Interviewer: The target is a TIR domain-containing protein from a Poribacteria bacterium: MSDVFISYSRRDIDFVRQIFDQLTTHDYAPWVDWQDIPPTADWLAEIYRGIETANVFLFVISPDSVASEICTLEVEHALKHNKRLIPIVWKEVEEEQIHSSIISYNWIFLRQEDDFNVNFQLLIEALGTDLTYLREHTRLLTRAVEWDENGRSIN

The starting design is a 91-residue minibinder: SESKEEIIKDMEEYNERAEKEYEKFAEKRQKVLEKKLEKLAKEKKKTKSKKEKKEITKKEKKTRKEYSNKPNSLGDLYDETQETIDKLKAA

Predicted structure:
């Protein structure tokens, strides 16, 4: 079962391998498409299913990822399905190049000049908090919907 | 059967916990910002060049912007929960 989907440009693969290894050490099972060729229609469907199954969507920001049509499709699919996004900055980009919905999130900075250990701990805390509170929020909303559907069941 | 008052109570308690967790995370981000600004301030104090001091001031401004608190999954969840509370109370 995948808790986390990682969207990235294949040009950033070495950084993503580092993040993947660290998340795995912390008992997460990230879903990552490691292929370096454009996806077939069947594989794109598997990518979309991976996004839909994950609770959190990590987007690795770099000049290559913001320019990528596939990454843009993945971000838009995650937003369509109300996935929680955690943007991770690997390399600087101009704000105008970034999908506007991503700007509204607190970003985690893991550039070469950043303190990786300190900021990776911020990522772990964000993941743990988001997963816990997202699950509880969903349960509460389900209870409210069921109350309304049951004819406001006091009677 | 579950009453709407029980659901509202649990949602209000959730929002109190979510608000506290958001504040804790924001405090941790603030501490990271403060350490980065302290390092930049020491660098600025050691630098004699006007040009380099201007560049460090730009980095300070950029760093403050990067670590400004923005909506997070907790903030969005708080707002959605509050909307649902309001709808339940009106029903």
């Amino acid at each position: 079962m995948s808790d986390v989907f990682i969207s990235y440009s294949r040009r950033d693969i070495d950084f993503v391998r580092q993040i993947f290894d660290q998340l795995t050490t912390h008992d997460y099972a990230p879903w990552v498409d490691w292929q370096d060729i454009p996806p077939t229609a069947d594989w794109l469907a598997e990518i979309y299913r991976g996004i839909e199954t994950a609770n959190v969507f990590l987007f690795v920001i770099s000049p290559d990822s913001v320019a990528s049509e596939i990454c843009t499709l993945e971000v838009e699919h995650a937003l369509k399905h109300n996935k929680r996004l955690i943007p991770i900055v690997w390399k600087e980009v101009e704000e105008e190049q970034i999908h506007s919905s991503i700007i509204s999130y607190n970003w985690i900075f893991l550039r070469q000049e950043d303190d990786f250990n300190v900021n990776f701990q911020l990522l772990i805390e964000a993941l743990g908090t988001d997963l816990t509170y997202l699950r509880e929020h969903t349960r509460l909303l389900t209870r409210a919907v069921e109350w309304d559907e049951n004819g406001r069941s006091i009677n | 059967s579950e009453s709407k008052e029980e659901i509202i109570k649990d949602m209000e308690e959730y929002n109190e916990r979510a608000e506290k967790e958001y504040e804790k995370f924001a405090e941790k981000r603030q501490k990271v910002l403060e350490k980065k600004l302290e390092k930049l301030a020491k660098e600025k104090k050691k630098t004699k060049s006007k040009k380099e001091k201007k560049e460090i001031t730009k980095k300070e401004k950029k760093t403050r912007k990067e670590y400004s608190n923005k909506p997070n999954s907790l903030g969005d969840l708080y707002d959605e929960t509050q909307e649902t509370i309001d709808k339940l109370k009106a029903a």

How does it sit?

Designer: Its first and third helices lie along the target's helical surface from Tyr133 to Trp147. Its second helix and the following loop reach the target's Ser104 to Arg111. All structures and binding outcomes here are computed predictions, not measurements.

Interviewer: Take glutamate 2 to leucine, lysine 70 to glutamate and leucine 88 to glutamine. Glu2 pairs with the target's Arg143, Lys70 touches its Ile103 to Asn106, and Leu88 its Ala144 and Trp147. Is this variant worse than the baseline?

Designer: Yes, it is predicted to be far worse. No reliable pose emerges, so the cause is unclear, though removing a salt bridge, reversing a charge and making a hydrophobic contact polar could each contribute.

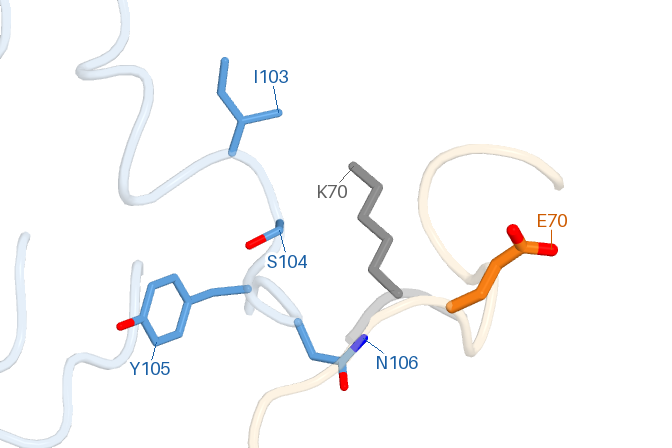
Lysine 70 to glutamate near the target's Ile103 to Asn106, with the old side chain gray, the new orange and target residues blue. These views use one predicted model apiece and draw its polar contacts as dashes; the text counts only contacts that most of the models share.

Interviewer: Could glutamate 2 to aspartate and lysine 70 to glutamine, starting from those same contacts, give a tighter hold?

Designer: Yes, the modelled hold is tighter, and this becomes the baseline. Asp2 keeps the salt bridge to the target's Arg143. Gln70 retains only a backbone hydrogen bond to the target's Asn106, and binder Asn72 gains another. The loop may settle better, but neither mutation is isolated.

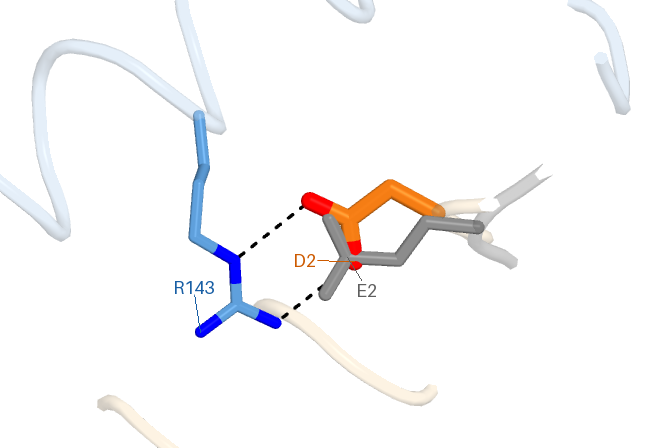
Glutamate 2 to aspartate beside the target's Arg143.

Interviewer: Ser1 bonds to the target's Asn155 backbone, and Lys4 rests on its Trp147. Would serine 1 to tyrosine with lysine 4 to glutamate be a step backward?

Designer: Yes, predicted binding worsens greatly. Tyr1 lies against the target's Arg143, and Glu4 pairs with its Arg152. Binder Asp2 and Asp10 lose their salt bridges to Arg143, which probably outweighs the new pair.

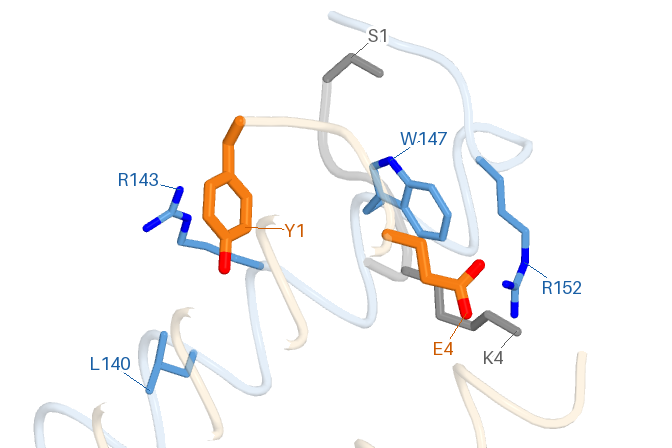
Serine 1 to tyrosine and lysine 4 to glutamate near the target's Arg143, Trp147 and Arg152, with the old binder overlaid on the new pose.

Interviewer: In the first helix, Arg17 and Ala18 contact the target's Tyr133, and Arg17 pairs with its Glu136. After arginine 17 to leucine and alanine 18 to isoleucine, does binding go down?

Designer: No, it is predicted to stay about level, so the baseline stands. Both new side chains touch Tyr133, perhaps offsetting the lost salt bridge with hydrophobic contact.

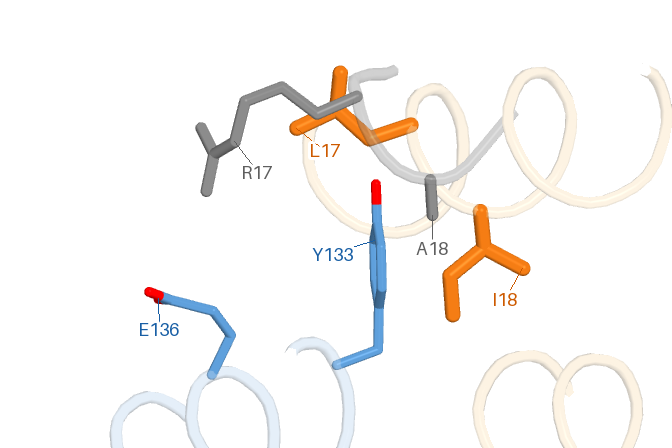
Arginine 17 to leucine and alanine 18 to isoleucine by the target's Tyr133 and Glu136.

Interviewer: Ser3 grazes the target's Trp147, while Asn72 contacts its Asn106 and Ala126. Is the binder improved by serine 3 to threonine and asparagine 72 to threonine?

Designer: It appears not; computed binding worsens. Thr3 reaches the target's Ile154 and Asn155, but Thr72 only brushes Asn106. Losing the backbone hydrogen bond there may matter in this version of the loop.

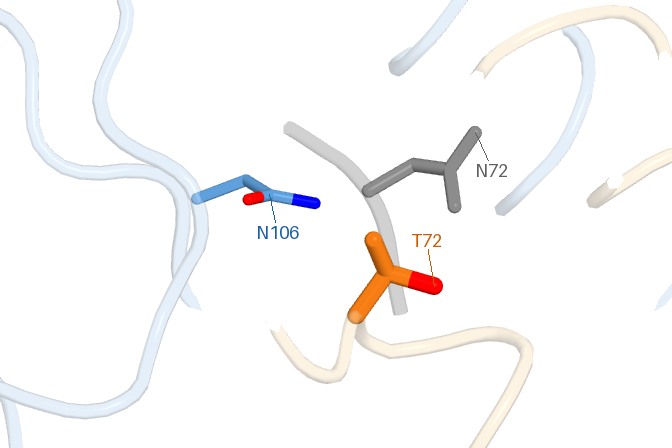
Asparagine 72 to threonine near the target's Asn106, with the old binder overlaid on the new pose.

Interviewer: Phe25 sits on the target's Leu122, Glu125 and Ala126, and Ser73 meets its Arg84 and Asp130. How would you describe the impact of phenylalanine 25 to leucine with serine 73 to asparagine?

Designer: Positive, by prediction, and both carry forward. Leu25 trades Leu122 for the target's Thr129, Asn73 forms a backbone hydrogen bond with Arg84, and binder Tyr22 reaches Thr129 and Asp130. The smaller leucine may let the helix seat better, though the credit is shared.

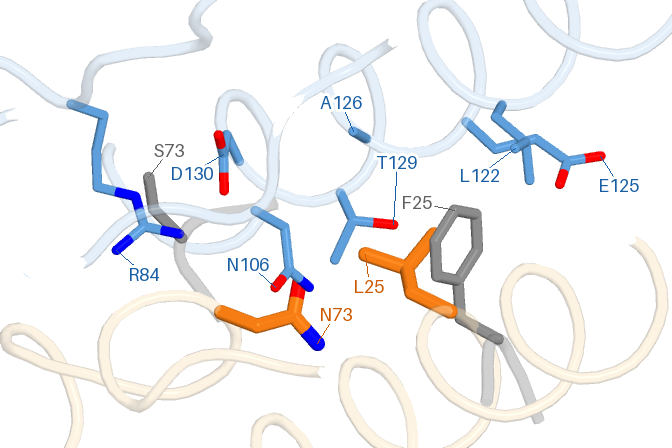
Phenylalanine 25 to leucine and serine 73 to asparagine among the target's Arg84, Leu122, Thr129 and Asp130.

Interviewer: Next are isoleucine 7 to arginine, lysine 28 to leucine and glutamate 66 to aspartate. Ile7 touches the target's Arg143, Ala144 and Trp147, Lys28 pairs with its Glu125, and Glu66 with its Arg111. Is this variant worse?

Designer: Yes, much worse in the prediction. Asp66 keeps its salt bridge, but Leu28 cannot, and Arg7 brings positive charge beside Arg143. Repulsion and the lost pair are plausible causes.

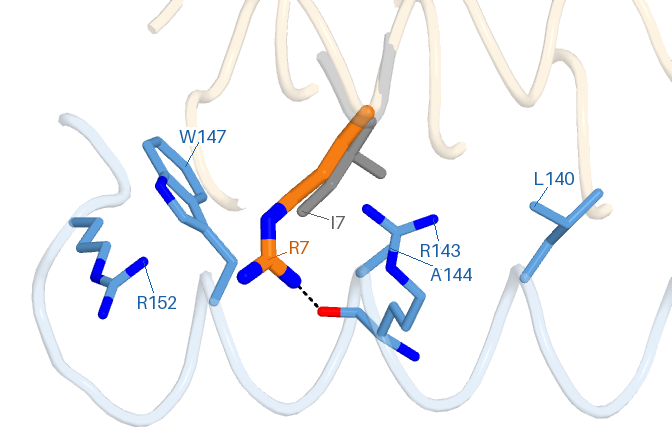
Isoleucine 7 to arginine near the target's Arg143, Ala144 and Trp147.

Interviewer: Ser3 and Asn72 now skim the target's Trp147 and Ser104 respectively, and Pro71 has no consistent contact. Could serine 3 to threonine, proline 71 to lysine and asparagine 72 to threonine tighten the hold?

Designer: Yes, a tighter hold is expected, making this the baseline. Lys71 lies on the target's Ser104 and Tyr105 and bonds backbone to backbone with Ser104 and Asn106. Thr72 rests on Asn106, while Thr3 remains peripheral. Replacing proline frees a backbone NH, which may explain why the threonines now fare better, although the baseline also differs.

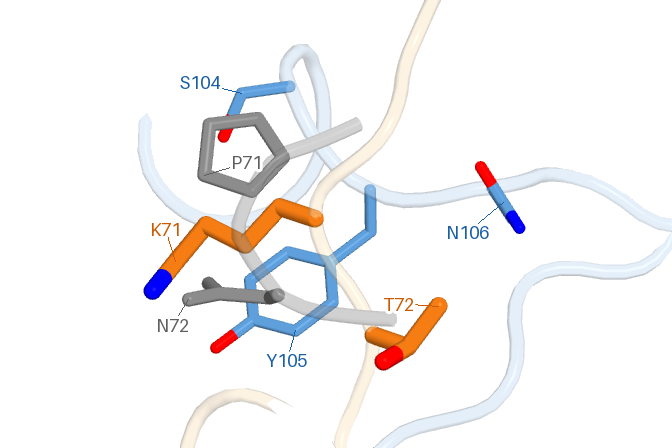
Proline 71 to lysine and asparagine 72 to threonine along the target's Ser104, Tyr105 and Asn106.

Interviewer: Tyr14 bonds to the target's Tyr133 backbone, Tyr22 has no steady partner, and Asn73 bonds to the target's Leu85 and Asp130. Would tyrosine 14 to phenylalanine, tyrosine 22 to leucine and asparagine 73 to glycine be a step backward?

Designer: Yes, modelled binding worsens. Phe14 keeps the packing without the hydrogen bond, Leu22 makes no lasting contact, and Gly73 has only a backbone bond to the target's Arg84. The missing polar groups probably matter.

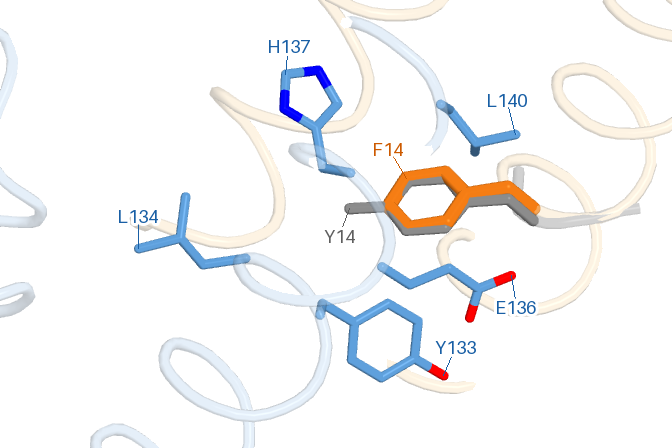
Tyrosine 14 to phenylalanine among the target's Tyr133, Glu136, His137 and Leu140.

Interviewer: Asp10 pairs with the target's Arg143, Lys71 follows its Ser104 to Asn106, and Leu74 covers its Thr129 and Tyr133. After aspartate 10 to alanine, lysine 71 to arginine and leucine 74 to proline, does binding fall?

Designer: Yes, sharply, by prediction. Ala10 loses the salt bridge, and Arg71 approaches the like-charged Arg84 of the target. Pro74 makes a backbone bond to Arg84 but loses the leucine's packing, and may strain the third helix.

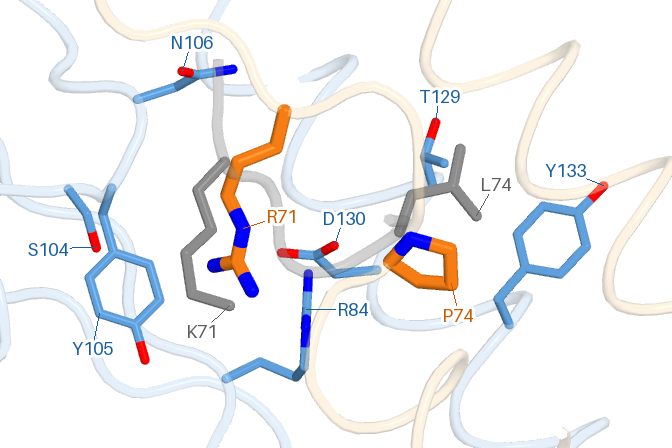
Lysine 71 to arginine and leucine 74 to proline near the target's Arg84, Asn106 and Tyr133.

Interviewer: Glu66 pairs with the target's Arg111, Leu77 nestles among its Arg84, Tyr133, Leu134 and His137, and Ala91 touches its Trp147. Do glutamate 66 to phenylalanine, leucine 77 to lysine and alanine 91 to phenylalanine improve things?

Designer: It appears not; predicted binding is far weaker. Phe66 trades its salt bridge for packing on the target's Trp107 and Phe109, and Phe91 adds its Arg152. Lys77 keeps only His137, suggesting that a charge suits this largely hydrophobic site poorly.

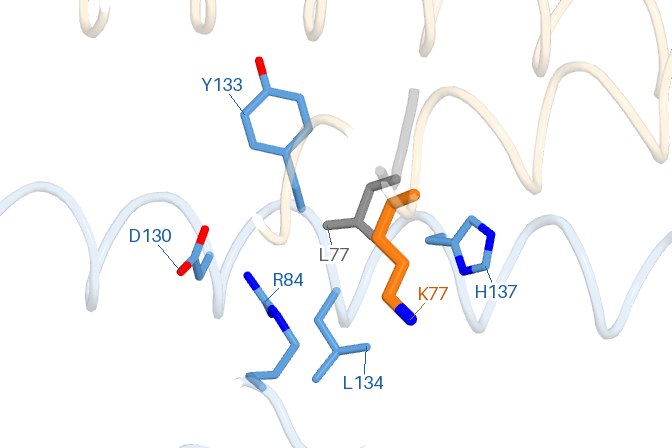
Leucine 77 to lysine near the target's Arg84, Tyr133, Leu134 and His137.

Interviewer: Tyr14 and Leu74 both contact the target's Tyr133. What is the impact of tyrosine 14 to methionine with leucine 74 to histidine?

Designer: Most likely negative, according to the computation. Met14 packs as tyrosine does but lacks its hydrogen bond, and His74 keeps Tyr133 while losing the target's Thr129. As with phenylalanine, the absent hydroxyl at 14 is a suspect.

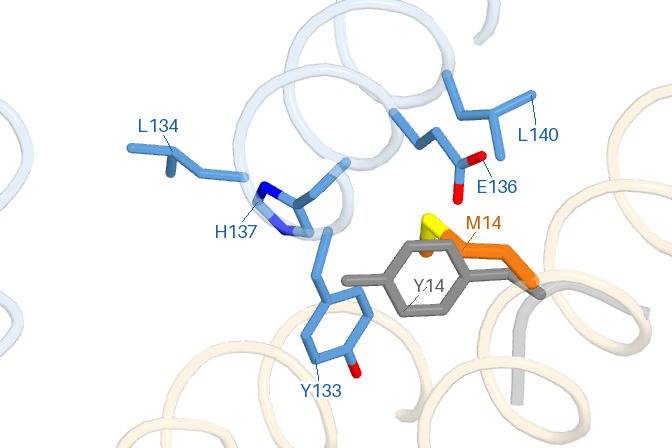
Tyrosine 14 to methionine among the target's Tyr133, Glu136, His137 and Leu140.

Interviewer: Tyr67 lies on the target's Phe109, and Asn73 bonds to its Leu85 and Asp130. Is the variant with tyrosine 67 to tryptophan and asparagine 73 to phenylalanine worse?

Designer: Yes, it is predicted to be worse. Trp67 adds the target's Leu122 and Phe73 its Leu134, but the extra packing apparently cannot replace asparagine's hydrogen bonds.

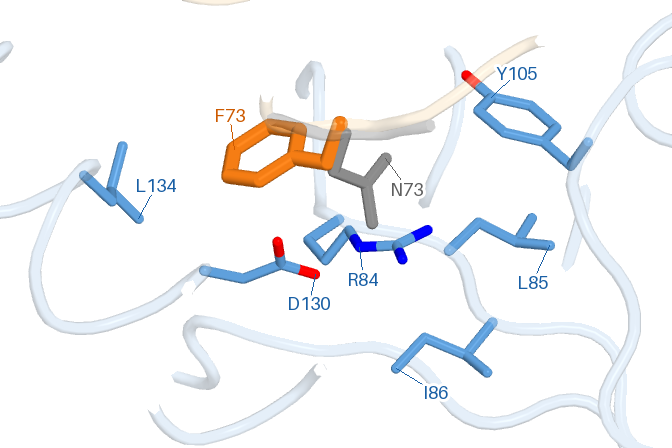
Asparagine 73 to phenylalanine near the target's Arg84, Leu85, Asp130 and Leu134.

Interviewer: Asn69 bonds to the target's Ile103 and Tyr105 backbone, and Leu88 touches its Ala144 and Trp147. Could asparagine 69 to isoleucine and leucine 88 to methionine tighten the hold?

Designer: No, the modelled hold stays similar, and the baseline remains. Ile69 only grazes the target's Asn106, but binder Gln70 picks up Ser104 and Asn106 there, perhaps compensating. Met88 preserves hydrophobic contact with Trp147.

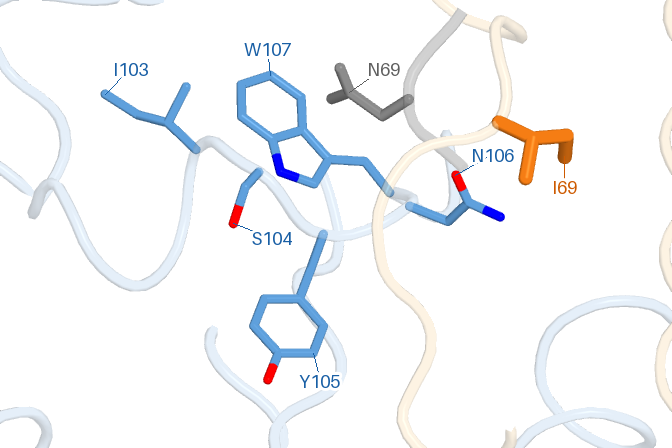
Asparagine 69 to isoleucine beside the target's Ile103 to Trp107.

Interviewer: Ile7 sits against the target's Arg143, Ala144 and Trp147, Asn73 has its hydrogen bonds, and Glu80 pairs with the target's Arg84. Would isoleucine 7 to tyrosine, asparagine 73 to proline and glutamate 80 to phenylalanine be a step backward?

Designer: Yes, a large one in the prediction. Tyr7 bonds to the target's Leu140 and Ala144 backbone but leaves Trp147. Pro73 merely touches Arg84, and Phe80 moves to the target's His137 and Leu141. Losing the polar links around Arg84 probably contributes.

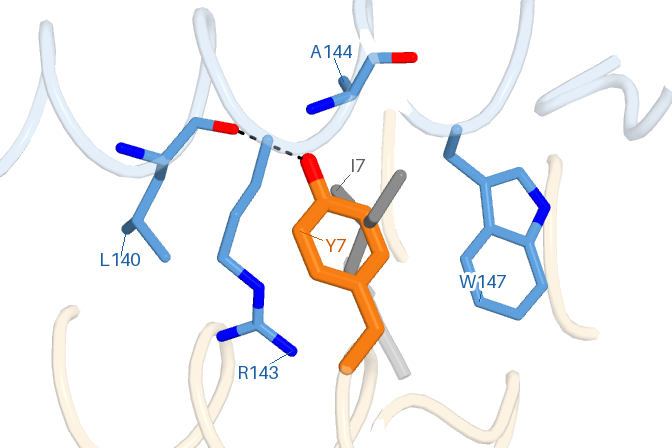
Isoleucine 7 to tyrosine near the target's Leu140, Arg143, Ala144 and Trp147.

Interviewer: Lys62 pairs with the target's Glu92, and Asn73 bonds to its Leu85 and Asp130. After lysine 62 to histidine and asparagine 73 to phenylalanine, does binding drop?

Designer: Yes, computed binding drops. His62 swaps the salt bridge for a hydrogen bond, and Phe73 lies on the target's Arg84 and Asp130 without bonding. This again suggests that position 73 prefers a polar side chain.

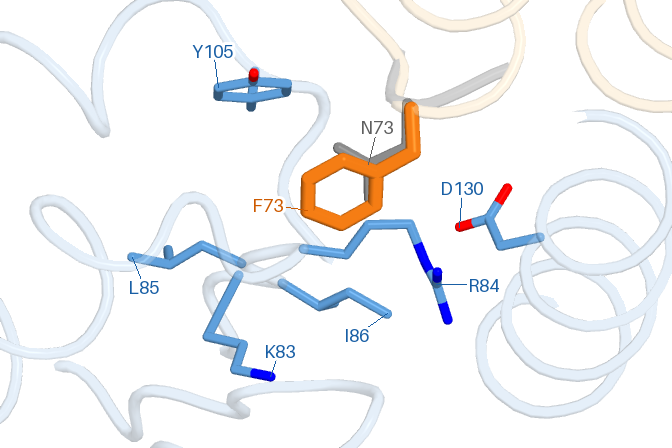
Asparagine 73 to phenylalanine beside the target's Arg84, Leu85 and Asp130.

Interviewer: Leu25 touches the target's Thr129, and Glu80 pairs with its Arg84. Is the binder improved by leucine 25 to tryptophan and glutamate 80 to proline?

Designer: It appears not; predicted binding worsens greatly. Trp25 spreads across the target's Asn106, Ile108, Leu122, Glu125 and Ala126. Pro80, however, loses the salt bridge and may distort the third helix, so tryptophan's own effect is uncertain.

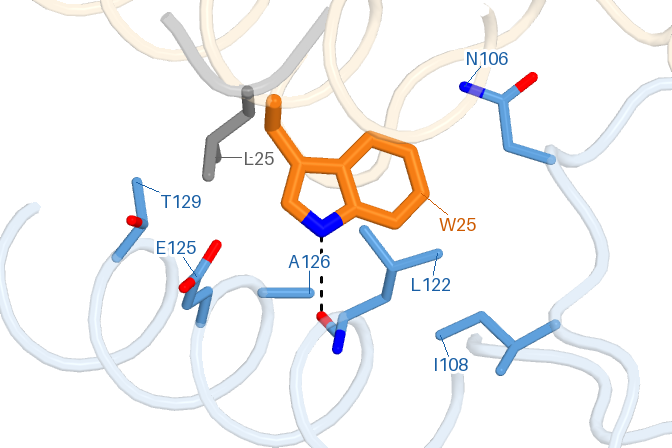
Leucine 25 to tryptophan near the target's Asn106, Ile108, Leu122, Glu125 and Ala126.

Interviewer: Which design is best overall?

Designer: The one carrying Asp2, Thr3, Leu25, Gln70, Lys71, Thr72 and Asn73. It has a confidently modelled interface and is predicted to bind far better than the start: SDTKEEIIKDMEEYNERAEKEYEKLAEKRQKVLEKKLEKLAKEKKKTKSKKEKKEITKKEKKTRKEYSNQKTNLGDLYDETQETIDKLKAA

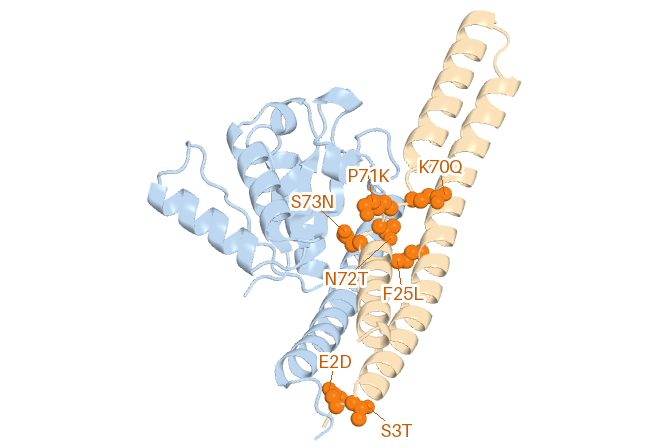
The final complex, with the target pale blue, the binder pale orange and side chains that differ from the start as orange spheres.

Interviewer: What does this target want from a binder?

Designer: The predictions favor hydrophobic binder residues Ile7, Leu74 and Leu77, plus leucine or methionine at 88, along the target's surface from Thr129 to Trp147, with Leu25 on Thr129. They favor hydrogen bonding from binder Tyr14 and Asn73, and a backbone at 71 that can pair with the target's Ser104 and Asn106.

Charges should complement: binder Asp2 and Asp10 with the target's Arg143, Glu80 with its Arg84, Glu66 with its Arg111, and Lys28 with its Glu125. Binder positions 17, 18 and 69 seem more tolerant.

The predictions disfavor positive charge at 7 or 77, proline in the third helix, and trading polar bonds for aromatic bulk. Because mutations come in groups, each single-position preference remains an inference.